# Substitutions in a minibinder against a NUDIX domain-containing protein

The target is a NUDIX domain-containing protein from a Bacillota bacterium.

Target sequence: MVRVGFHPLDAVENERLKYAVIAAQEGQRWLFCRHRRRQTWEMPGGHREPGEDIRDTARRELWEETGACEAEMFPLCVYSVLGADGPGQTEPNYGMLFLARVSRREALPPSEIAEVRALPAPDGALPLPNTYPQIQPLLWERAVRAARRMDEPGA

Starting binder sequence: MSRSGVDPAYIRELMRRVFESPDPRKTAEEVVGELQALLRRAQREGDRAMARRIQGLIDLLREAVEQ

All structures and binding outcomes here are computer predictions, not measurements.

## Around the target's Leu9 and Asp10

Q: Would you expect p.Arg25Asn to loosen this binder's hold on the target?

A: Yes, the predicted hold loosens. In the starting design, Arg25 on the binder's second helix forms a salt bridge with Asp10 in a target loop. With Asn25, the binder cannot be placed reliably, so its contacts are unknown. Asparagine may offer too little reach or surface to engage this loop. The starting design remains the current lead.

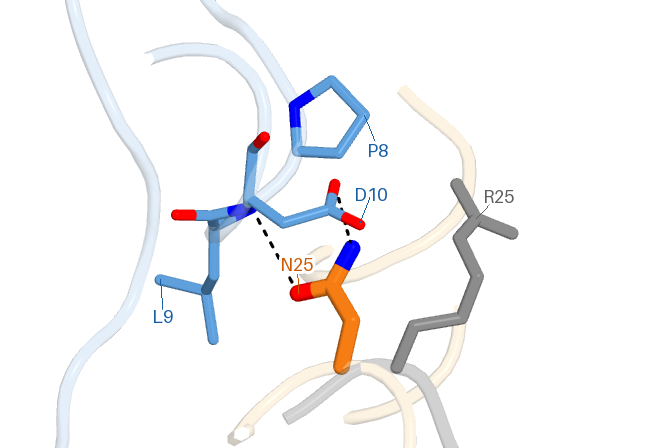
Binder substitution p.Arg25Asn, with the old side chain in gray, the new one in orange, and target Pro8, Leu9 and Asp10 in blue. These views use one predicted model apiece and draw its polar contacts as dashes; the description keeps to bonds found in a majority of the models.

Q: How does p.Ala64Gln look for binding?

A: Poor; predicted binding deteriorates sharply. Ala64, on the binder's third helix, rests against target Leu9, and their backbones share a hydrogen bond. The glutamine design has no dependable bound arrangement and is dropped. Where backbones approach so closely, a long side chain probably lacks room.

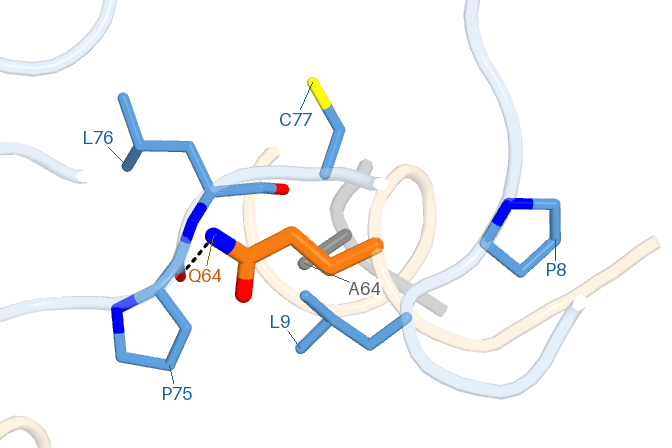
Binder substitution p.Ala64Gln, with target Leu9, Pro75 and Leu76.

Q: Would p.Pro24Met be considered an affinity-maturing change?

A: Yes, it is predicted to mature affinity. Pro24, on the binder's second helix, contacts target Leu9. Met24 keeps that contact and also reaches target Arg55 and Pro75, suggesting that a longer, flexible, nonpolar side chain covers surface that the compact proline ring cannot. This design becomes the current lead.

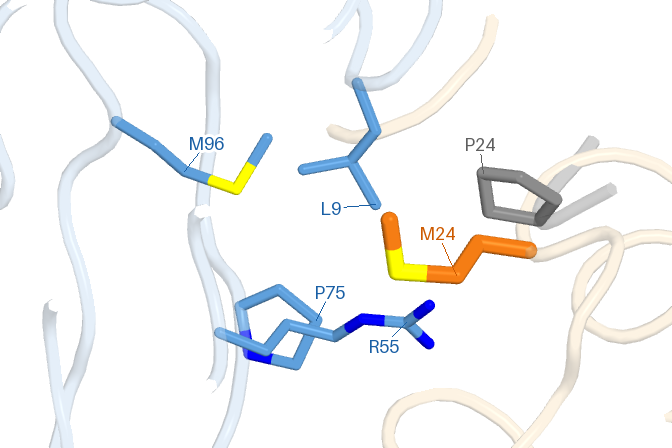
Binder substitution p.Pro24Met, with target Leu9, Arg55, Pro75 and Met96.

Q: Would you expect p.Ala64Thr to weaken the current lead's grip?

A: No, it tightens the modelled grip. Binder Thr64 preserves the backbone hydrogen bond and packing with target Leu9 while adding contact with target Leu76. Elsewhere, binder Val18 now meets target Pro75. Threonine's small branched side chain seems to fill spare room without crowding the backbones. The current lead now carries p.Pro24Met + p.Ala64Thr.

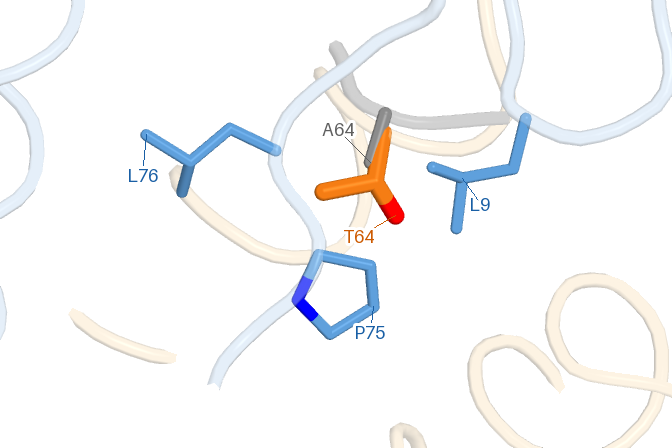
Binder substitution p.Ala64Thr, with target Leu9, Pro75 and Leu76.

## The target's nonpolar strand and helix surfaces

Q: What is the binding outlook for p.Phe19Tyr?

A: Poor; computed binding falls far below the current lead's. Phe19, on the binder's first helix, lies against target Arg55, Arg59, Met73, Pro75 and Phe98, and its backbone hydrogen-bonds to Arg55. Tyr19 keeps most of this and adds a hydrogen bond to the Arg55 backbone, but loses Arg59, while binder Val18 loses target Pro75. Accommodating the hydroxyl may cost more in packing than the new bond repays.

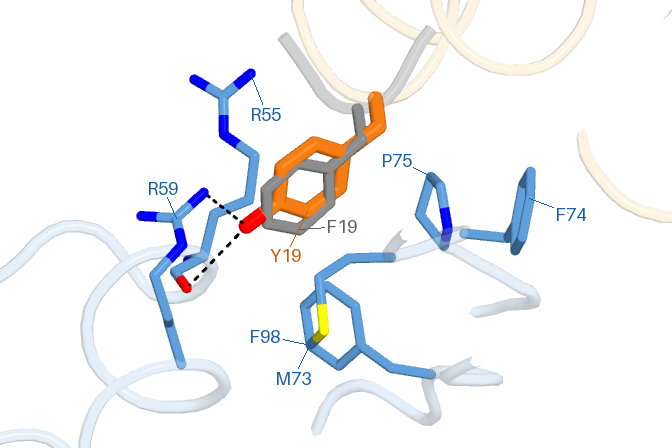
Binder substitution p.Phe19Tyr, with target Arg55, Arg59, Met73, Pro75 and Phe98.

Q: Would p.Leu60Ile count as affinity maturation?

A: No, it severely erodes predicted affinity. Leu60, on the binder's third helix, nestles against Ala146, Arg149 and Met150 of a target helix. No trustworthy complex emerges with Ile60. The two residues are equal in size and both nonpolar, so shape is the likely issue: isoleucine branches closer to the backbone and may fit this surface badly.

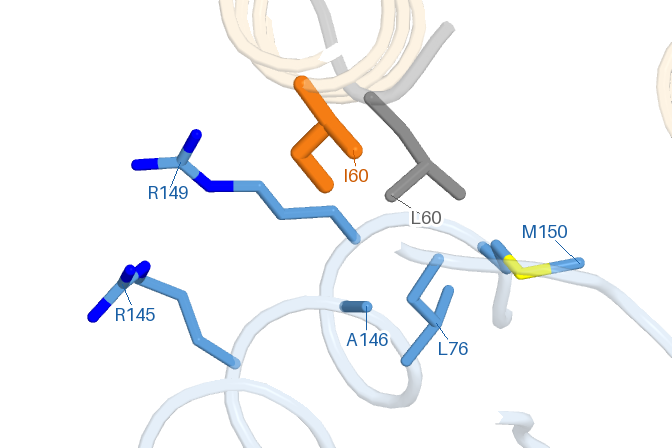
Binder substitution p.Leu60Ile, with target Ala146, Arg149 and Met150.

## The binder's tail and first helix

Q: Would you expect p.Glu66Asp to loosen the binder's hold?

A: No, the predicted hold is about the same. Glu66, in the binder's tail, only grazes target Pro8, and Asp66 has no consistent partner. Shortening a peripheral side chain while keeping its charge appears to matter little. The current lead keeps Glu66.

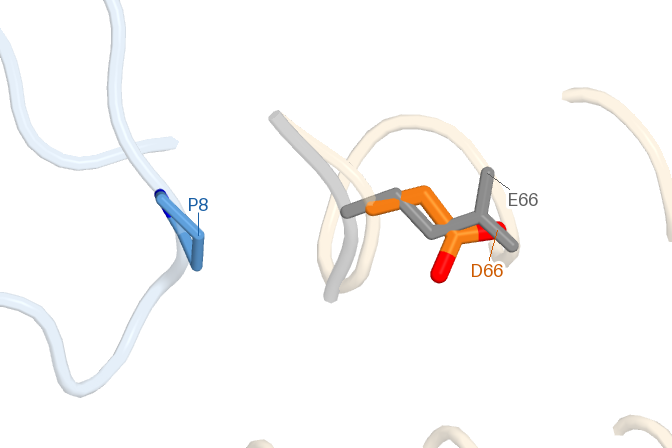
Binder substitution p.Glu66Asp, with target Pro8.

Q: How does p.Phe19Glu look for binding?

A: Poor; modelled binding deteriorates greatly. The glutamate design finds no convincing placement on the target. Target Arg55 and Arg59 might look like partners for an acid, but the binder's Phe19 ring also covers target Met73, Pro75 and Phe98. A charged group is probably a poor replacement on that nonpolar surface.

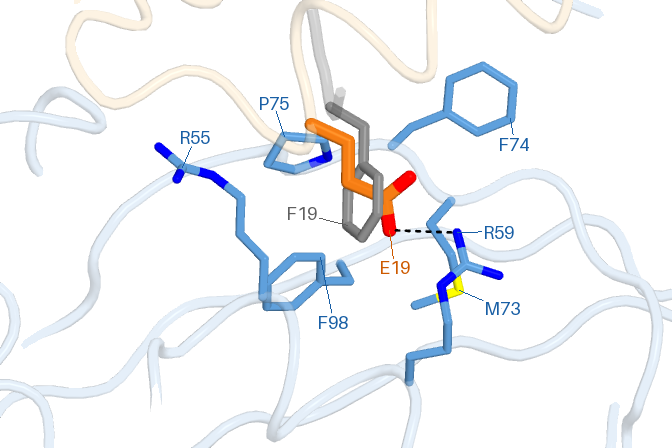
Binder substitution p.Phe19Glu, with target Arg55, Arg59, Met73 and Phe98.

Q: Would p.Gln67Ile be considered an affinity-maturing change?

A: No, predicted affinity declines. Gln67, the binder's last residue, brushes target Pro8. Ile67 makes no lasting contact, although neighbouring binder Glu66 now settles against Pro8. These small shifts do not explain the loss, and the current lead stands.

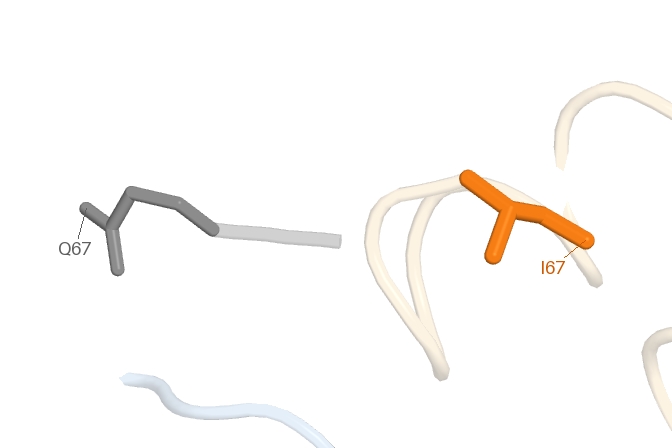
Binder substitution p.Gln67Ile, with the old binder laid onto the new pose and no target residue near enough to draw.

Q: Would you expect p.Glu20Phe to weaken the binder's grip?

A: Yes, the modelled grip is far weaker. Glu20, on the binder's first helix, only skims target Arg55. With Phe20 the binder sits differently, and the new ring meets target Phe32, Trp41, Leu119 and Pro127. An exposed aromatic group may draw the binder toward another nonpolar patch at the expense of its earlier fit.

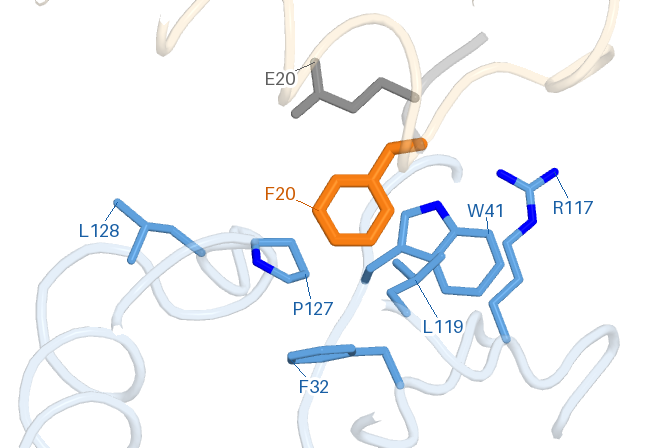
Binder substitution p.Glu20Phe, with the old binder laid onto the new pose beside target Phe32, Trp41, Leu119 and Pro127.

## Charged patches on the target

Q: What is the binding outlook for p.Arg25His?

A: Promising: predicted binding improves. Binder Arg25 lies against target Asp10 and forms a salt bridge with it. His25 gives up the bridge but touches both Leu9 and Asp10 of the target. Read alongside the asparagine design, this suggests that fit against the loop matters more than charge, with a ring supplying surface that a small amide lacks. The current lead becomes p.Pro24Met + p.Arg25His + p.Ala64Thr.

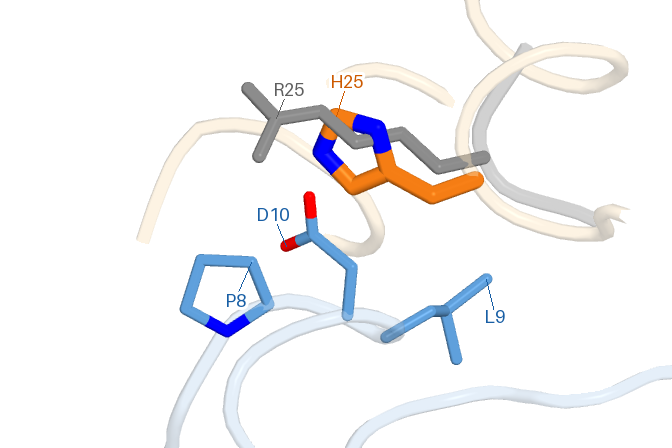
Binder substitution p.Arg25His, with target Pro8, Leu9 and Asp10.

Q: Would p.Glu63Arg count as affinity maturation?

A: No, computed affinity drops steeply. Glu63, on the binder's third helix, forms salt bridges with target Arg145 and Arg149 and a backbone hydrogen bond to target Arg142. The Arg63 design cannot be positioned with confidence. Reversing the charge presumably turns attraction to this arginine cluster into repulsion.

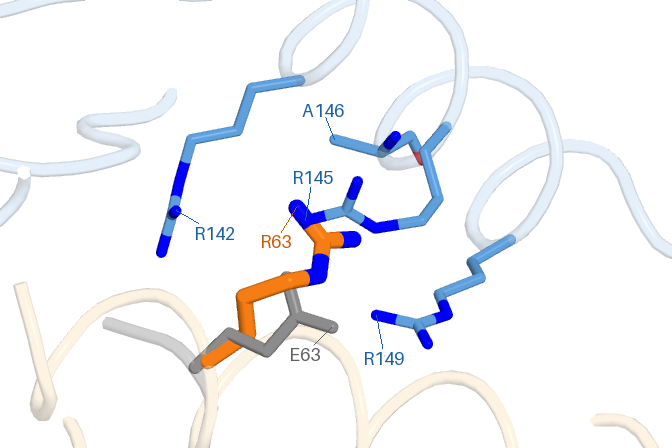
Binder substitution p.Glu63Arg, laid onto the earlier design's pose, with target Arg142, Arg145 and Arg149.

## Along the binder's third helix

Q: Would you expect p.Leu57Phe to loosen the hold on the target?

A: No, the predicted hold is essentially unchanged. Binder Leu57 leans on target Met150, and Phe57 does likewise without gaining another partner. Either nonpolar side chain seems adequate, and the current lead keeps leucine.

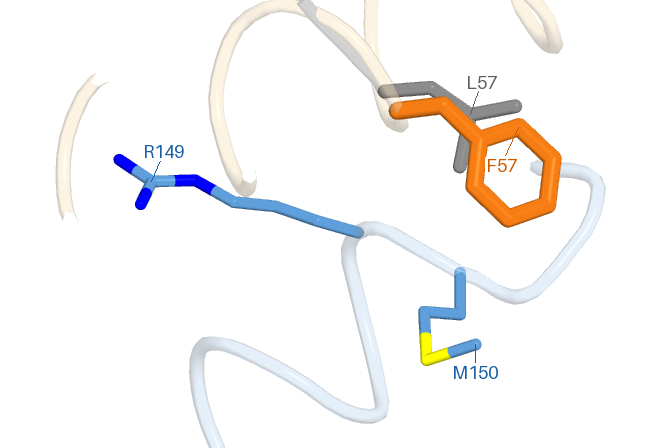
Binder substitution p.Leu57Phe, with target Arg149 and Met150.

Q: How does p.Arg52Ile look for binding?

A: Unremarkable, with predicted binding about level. Neither Arg52 nor Ile52 on the binder engages the target consistently, which probably explains why removing the charge has so little effect. The substitution is not carried forward.

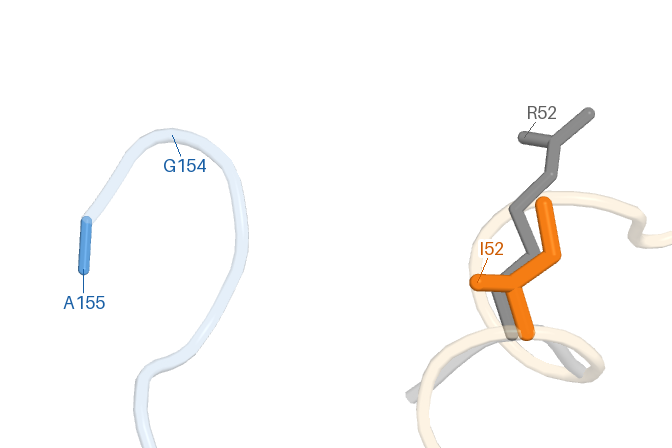
Binder substitution p.Arg52Ile, with target Gly154 and Ala155.

Q: Would p.Thr64Leu be considered an affinity-maturing change?

A: No, it erodes modelled affinity heavily. Binder Thr64 fits against target Leu9 and Leu76 and shares a backbone hydrogen bond with Leu9, whereas Leu64 yields no reliable complex. Polar glutamine and nonpolar leucine both fare badly here, which points to a limit on size.

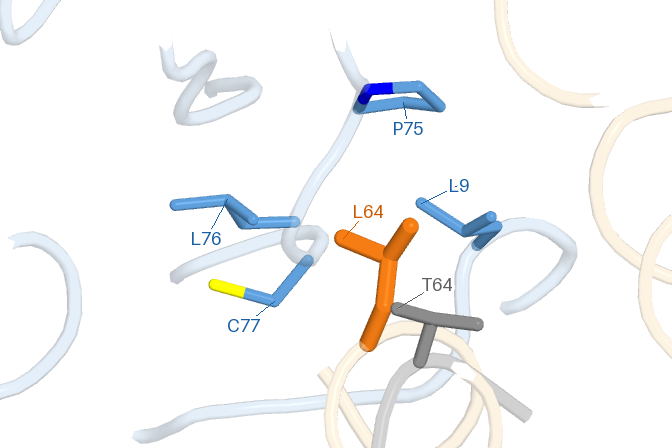
Binder substitution p.Thr64Leu, laid onto the earlier design's pose, with target Leu9, Pro75 and Leu76.

## Around the target's Arg55

Q: Would you expect p.Pro22Tyr to weaken the binder's grip?

A: No, the computed grip stays much the same. Pro22, in the loop between the binder's first and second helices, makes only glancing contact with target Arg55, as does Tyr22. The aromatic ring apparently finds nothing more to hold, and the current lead keeps proline.

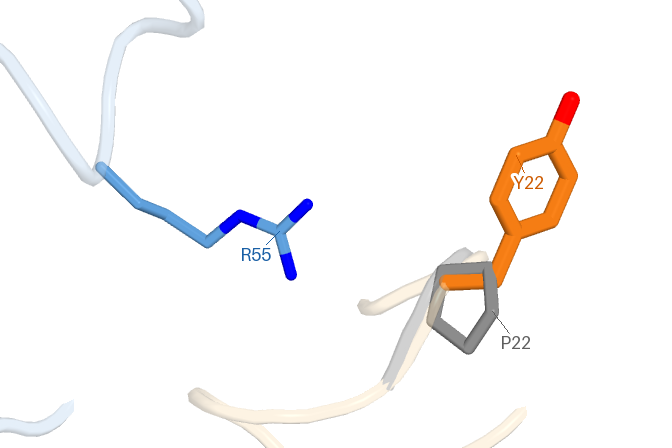
Binder substitution p.Pro22Tyr, with target Arg55.

Q: What is the binding outlook for p.Phe19Ile?

A: Poor; predicted binding is far worse. Binder Phe19 spans the target patch from Arg55 and Arg59 to Met73, Pro75 and Phe98, but with Ile19 the binder's placement is uncertain. Nonpolar character alone seems insufficient, since a shorter, branched side chain lacks the reach and flat face of the ring.

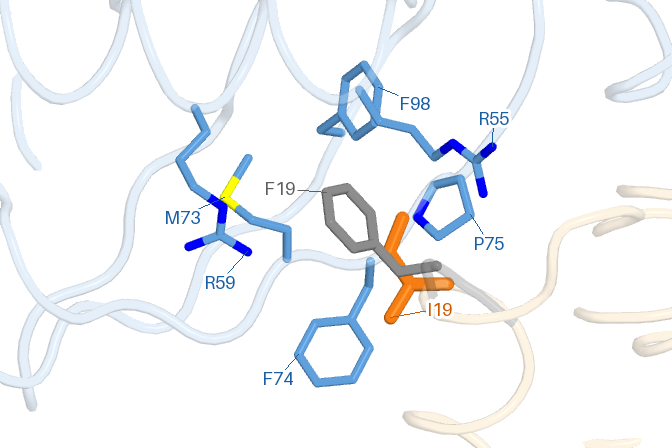
Binder substitution p.Phe19Ile, with target Arg55, Met73, Pro75 and Phe98.

## The interface as a whole

The best design overall is p.Pro24Met + p.Arg25His + p.Ala64Thr. It is predicted to bind far better than the starting design, and its interface is modelled with confidence.

Final binder sequence: MSRSGVDPAYIRELMRRVFESPDMHKTAEEVVGELQALLRRAQREGDRAMARRIQGLIDLLRETVEQ

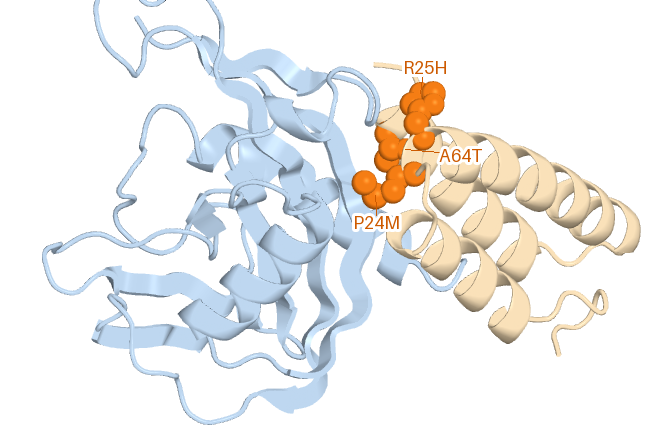
The final complex, with the target in pale blue, the binder in pale orange and the side chains that differ from the start as orange spheres.

On the binder's first helix, the predictions favor phenylalanine at position 19, where tyrosine, glutamate and isoleucine all cost heavily. Nearby, binder Met15 and Val18 meet target Phe74 and Pro75 respectively, binder Arg16 pairs with target Glu72, and the backbone of binder Ser21 hydrogen-bonds to target Arg55. These supporting positions remain untested.

On the second helix, the predictions favor broader packing: a flexible methionine at 24, which in the final complex lies against target Arg55, Pro75 and Met96, and a histidine ring at 25 against target Leu9 and Asp10.

On the third helix, they favor leucine's shape at 60, an acid at 63 facing target Arg145 and Arg149, and a compact threonine at 64 against target Leu9 and Leu76. Binder position 57 accepts leucine or phenylalanine, and the substitutions tried at 22, 52 and 66 make little difference.

For predicted binding, the binder changes to avoid are replacing Phe19, an aromatic ring at 20, asparagine at 25, isoleucine at 60 or 67, a positive charge at 63 and a long side chain at 64.